Scientist: The target is Protein UspA from Bacillales incertae sedis, possibly just one domain of it: MLEKILLPYDGSSHAKKAVELVKKLCAGSESRCRVTVMYVLEPYTPPPEAAALDVDWAGVAERSGQAIVADAVQALRERGIAADPIVAVGRPAEEIVGEAKRGGYELIVIGRRGLGLFGEIVLGSVSHKVLHLAPCPVLIAQ

The starting binder is a 76-residue minibinder: SREELMDRRFRRVIKGVIEKKKEIAKKRGMTEKEVAEELLAMLMVIKQKFESGEDEKELEEEFDAFEEKVEKWLKQ

The predicted pose of the binder on its target:
């Protein structure tokens, strides 16, 4: 019985395909799925132009992360799927694996291609690490 | 390079926020800090979508929506 799903999400088109795959997996049993939508904020270094701004950069980053996960949470909830957000700070693969170990998830659904600096079509470094370290099955959306 | 061009664009937009935040704050009844934080959070969403590999057309639409919001705020 597949009940608790971890869905790493960064707002990209690849992450949106993972959301669609979760919708398909839960189709016909939406009320039995529980999805945690997780975004990982990498530590942010503001550009030099922003150095003079008196802003709470941690708060800015948190607000941006909440906006990102809200899209996916809303899309899942509109389908009747229980969805809750997590915004974590750290290295994406490490935070995702750590949450999977803590939360007792039955499945991780993640996009195939993570962030590629050069636009290459490869399994992203985050997805690769999650596949190797996850304590549960991993489904890669394409 | 694509990253260099986009980095320069993000920097120009941040400079625009610095230049306009005082006028926006006055018109909106907000602090300059609140204005900067709201606009920078929106810009950070765009930056994260760029880093995640979103295509240029989608990114241009996001930048256009950002600029429309700033202009709307300046009119009030």

Where do they meet?

Colleague: The binder's first helix lies against target Pro47, Glu49, Ala50 and Leu53. Its second runs from target Val55 and Trp57 past Ser64, Ile68 and Tyr39 to Asp10. All structures and binding effects here are computed, not measured.

Scientist: Is the E38P variant a tighter or a looser binder than the start?

Colleague: Far looser, by prediction. Binder Glu38 only grazes target Arg63, but with proline no reliable complex emerges. Proline lacks a backbone amide hydrogen and probably disrupts the second helix.

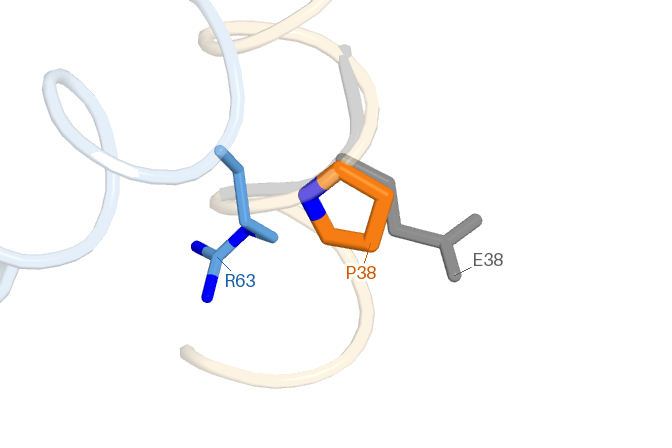
E38P beside target Arg63, with the old side chain gray, the new one orange and target residues blue. Here and below, any dashes link polar atoms that lie close in one sampled model; only those that persist from model to model count as bonds in the text.

Scientist: Does S52N make it bind better?

Colleague: No, predicted binding stays about the same. Asparagine keeps serine's hydrogen bond to target Asp10 and gives up contact with Ser12, apparently at little cost.

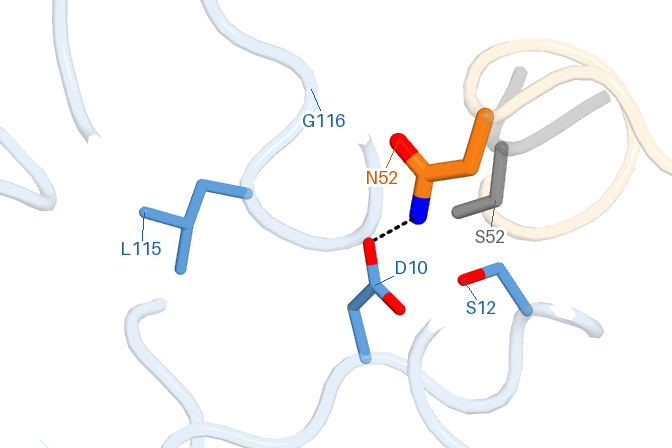
S52N with target Asp10 and Ser12.

Scientist: Tell me whether M44L/S52A raises binding.

Colleague: It does in the prediction, and becomes the reference, the design to beat. Leu44 keeps methionine's contacts with target Tyr44, Ala61 and Ser64 and adds Val60. Ala52 rests against target Asp10 without the hydrogen bond, and binder Glu54 reaches target Ser13. Leucine may fit this largely nonpolar patch better, but neither replacement can be credited alone.

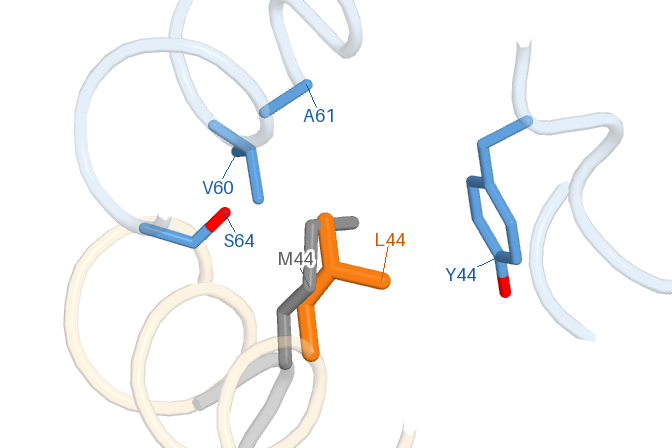
M44L among target Tyr44, Val60, Ala61 and Ser64.

Scientist: Does K33E/A41K outperform the reference?

Colleague: No, it is predicted to underperform badly, with no trustworthy binding arrangement. Binder Lys33 lies near target Asp54 and Asp56, and binder Ala41 sits against target Arg63. Both replacements could bring like charges together, so either may be responsible.

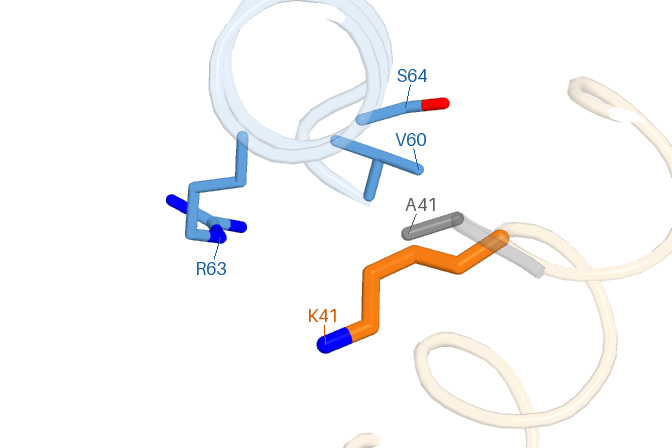
A41K with target Val60, Arg63 and Ser64.

Scientist: Is K33R tighter or looser?

Colleague: Neither; computed affinity is about level. Arginine keeps the positive charge and, like lysine, only brushes target Asp54, Val55 and Asp56. Binder Glu54 loses target Ser13, seemingly without harm.

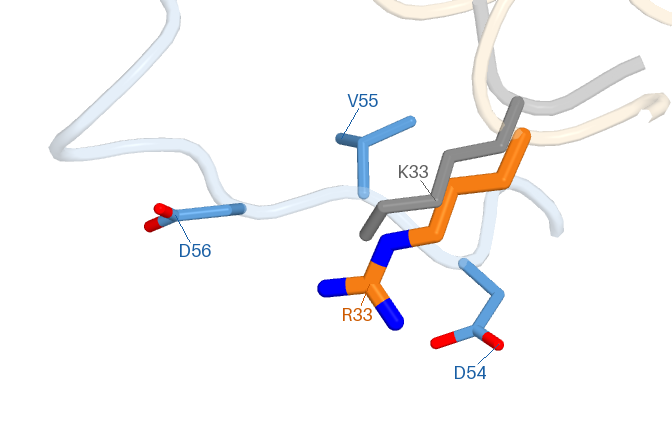
K33R near target Asp54, Val55 and Asp56.

Scientist: Does L40V improve binding?

Colleague: No, it is expected to stay about the same. The shorter valine holds target Val55 and Trp57 but lets go of Leu53, which binder Val17 picks up. Other gains and losses along both helices may cancel out.

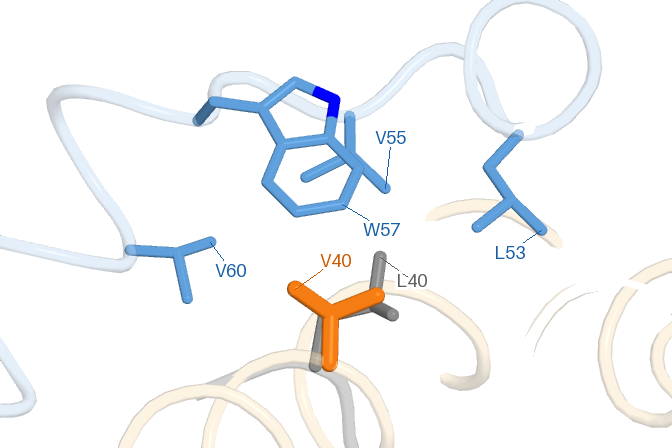
L40V with target Leu53, Val55 and Trp57.

Scientist: Say whether E38W raises binding.

Colleague: It doesn't; it lowers predicted binding. Tryptophan skims target Arg63 just as glutamate does, so contacts don't explain the drop. Losing a negative charge near that arginine might contribute.

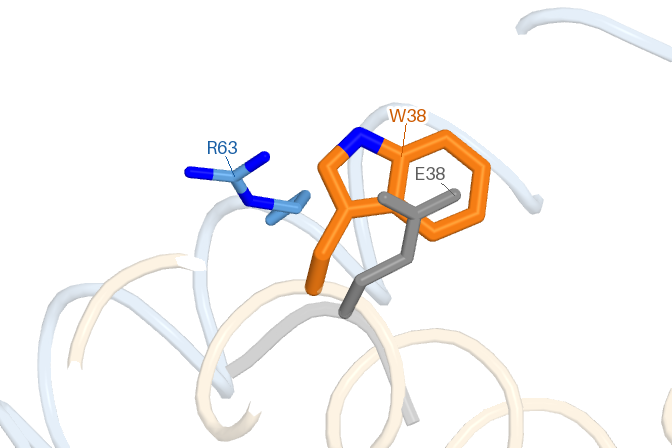
E38W beside target Arg63.

Scientist: Does I18F outperform the reference?

Colleague: No, it underperforms in the model. Phenylalanine keeps isoleucine's contact with target Leu53 and adds target Ala52, but binder Lys15 loses target Glu49 and binder Glu54 loses target Ser13. The ring may nudge the binder out of place.

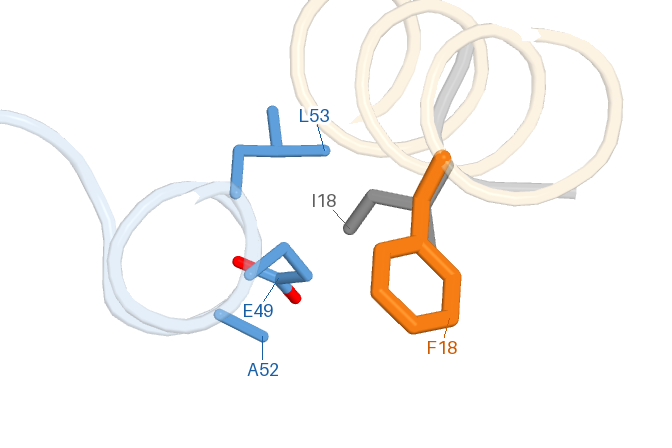
I18F with target Glu49, Ala52 and Leu53.

Scientist: Is A52Y tighter or looser?

Colleague: Looser, as modelled. Binder residue 52 leaves target Asp10 for Pro92. Binder Gln48 gains a hydrogen bond to target Val40's backbone but loses Ile68, and binder Leu44 loses target Ser64. Tyrosine seems too bulky for a spot that accepts serine, asparagine and alanine.

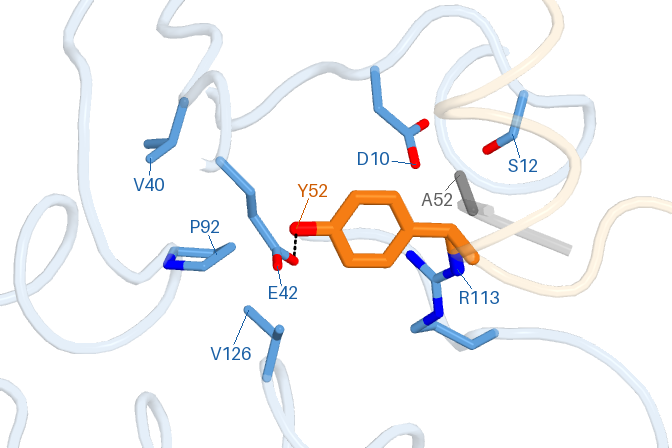
A52Y with target Asp10, Ser12 and Pro92.

Scientist: Does Q48F make it bind better?

Colleague: Yes, predicted binding goes up, and this becomes the reference. Glutamine hydrogen-bonds to target Tyr39 and touches Ile68. Phenylalanine forfeits that bond but nestles among Tyr39, Leu41, Ser64 and Ile68, and covering this mostly hydrophobic surface probably more than compensates. Binder Leu44 also trades target Ser64 for Trp57, and binder Ala41 gains a backbone hydrogen bond to Ser64.

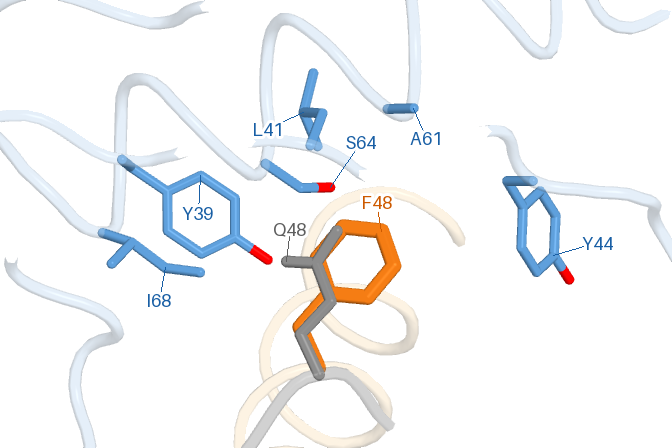
Q48F among target Tyr39, Leu41, Ser64 and Ile68.

Scientist: Tell me whether A36P raises binding.

Colleague: It doesn't; computed binding falls. Binder Ala36 lightly touches target Leu53 and Val55, while proline makes no lasting contact. Despite gains farther along, binder Glu37 loses its hydrogen bond to target Asp56's backbone, and first-helix packing against target Pro47 and Glu49 weakens. Helix distortion is the likely cause.

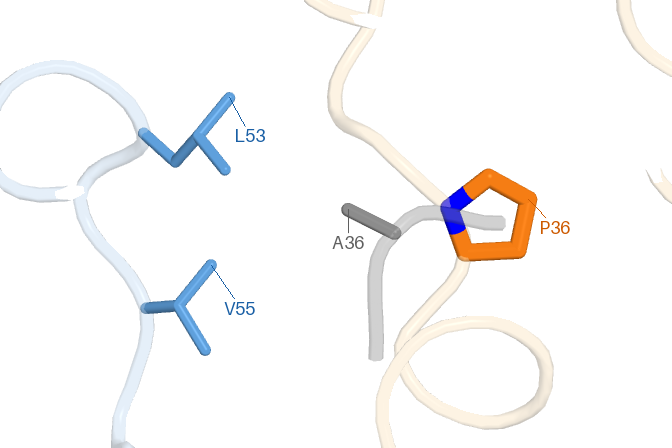
A36P near target Leu53 and Val55.

Scientist: Does I14E/V45G outperform the reference?

Colleague: No, the prediction puts it far behind. Binder Ile14 covers target Pro47 and Ala50, whereas glutamate hardly reaches Ala50. Gly45 nearly abandons valine's contacts with target Ser64 and Ile68, and binder Arg11 loses its salt bridge to target Glu49. Charge on a nonpolar patch and flexible glycine in a helix could both hurt; their shares can't be separated.

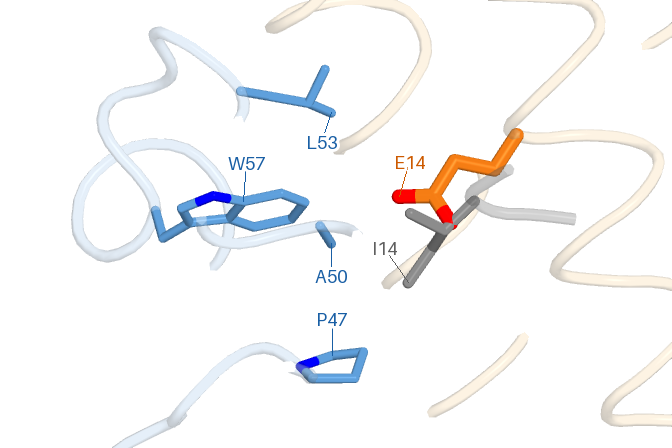
I14E with target Pro47 and Ala50.

Scientist: Is A41T tighter or looser?

Colleague: Tighter, by prediction, so it is the new reference. Threonine keeps alanine's contact with target Arg63 and the backbone hydrogen bond to Ser64, and now also presses against Ser64. A little extra uncharged bulk seems to fill the space beside this polar pair.

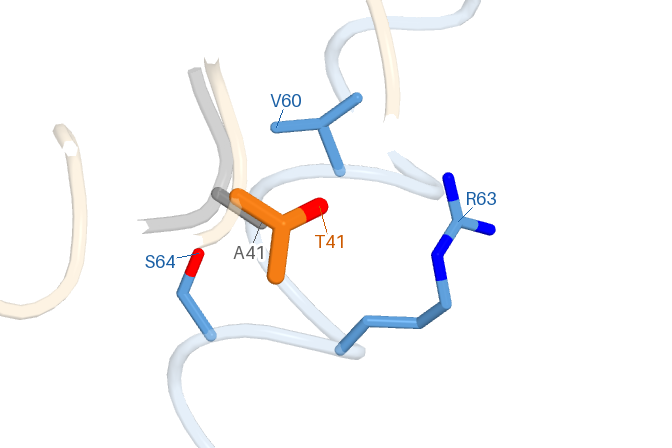
A41T with target Arg63 and Ser64.

Scientist: Does V45A improve binding?

Colleague: No, modelled binding stays about the same. Alanine still touches target Ser64, while small contacts shift nearby: binder Thr41 loses Ser64 and binder Lys49 gains target Ile68. Valine's extra bulk appears dispensable.

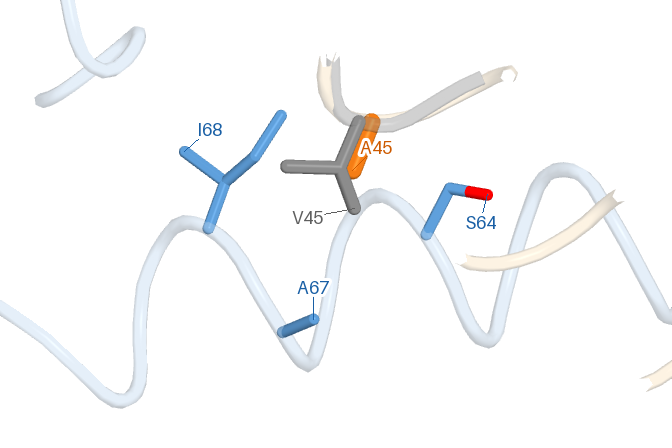
V45A with target Ser64, Ala67 and Ile68.

Scientist: Say whether K49L raises binding.

Colleague: It doesn't; predicted binding is flat. Leucine keeps lysine's contact with target Gly11 but loses the salt bridge to Asp71. That bridge may be worth little, as is common when water competes for the charges.

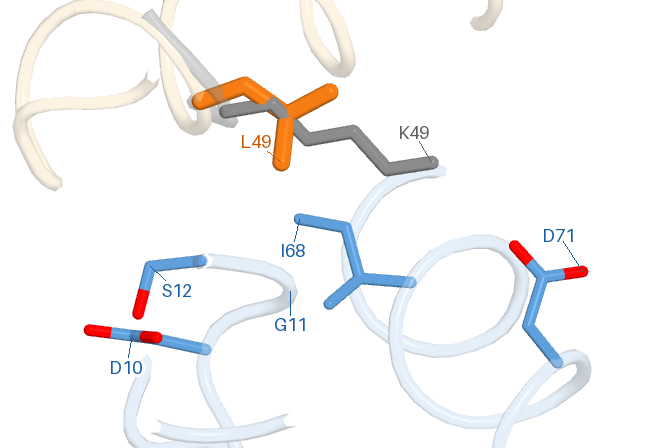
K49L with target Gly11 and Asp71.

Scientist: Does K33R outperform the current reference?

Colleague: No, they are expected to perform alike. Arginine adds a faint touch on target Val55 to lysine's faint ones on Asp54 and Asp56, while binder Leu44 loses target Trp57. Again, the position seems indifferent between these positive side chains.

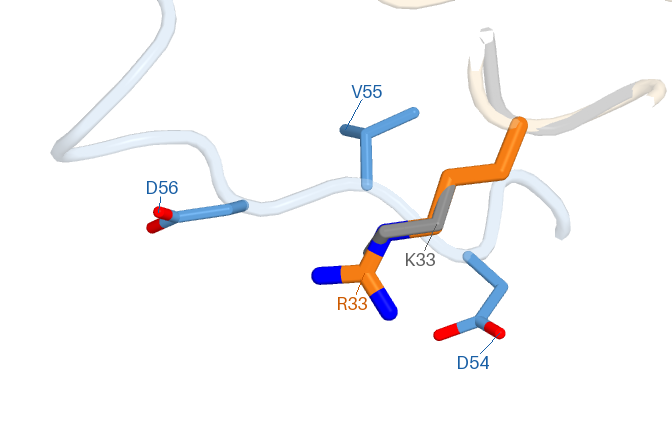
K33R beside target Asp54, Val55 and Asp56.

Scientist: Which design comes out best overall?

Colleague: The one carrying A41T/M44L/Q48F/S52A, predicted to bind far better than the start, with a confidently modelled interface: SREELMDRRFRRVIKGVIEKKKEIAKKRGMTEKEVAEELLTMLLVIKFKFEAGEDEKELEEEFDAFEEKVEKWLKQ

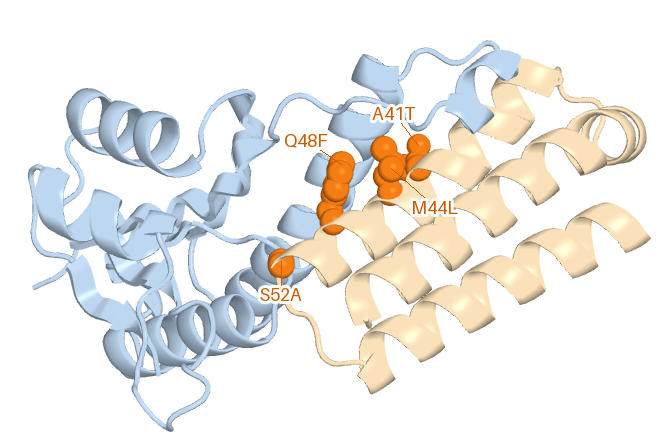
The final complex, with the target pale blue, the binder pale orange and side chains that differ from the start as orange spheres.

Scientist: So what does this target want from a binder?

Colleague: The predictions favor a largely hydrophobic face on the second helix. That means Phe48 against target Tyr39, Leu41 and Ile68; Leu44 against target Tyr44, Trp57, Val60 and Ala61; and leucine or valine at binder position 40 against target Val55 and Trp57. Compact side chains suit the positions alongside: threonine at 41, valine or alanine at 45, and something small at 52.

On the first helix, they favor keeping aliphatic Ile14 and Ile18 over target Pro47, Ala50 and Leu53. Binder Arg11, Glu37 and Glu54 pair with target Glu49, Arg63 and Lys16, though no variant isolates their worth, and the salt bridge from binder Lys49 looks optional.

They disfavor proline in the second helix and large rings at binder positions 18, 38 and 52. The paired replacements also suggest, less certainly, avoiding like charges across the interface, charge on the nonpolar patch, and glycine mid-helix.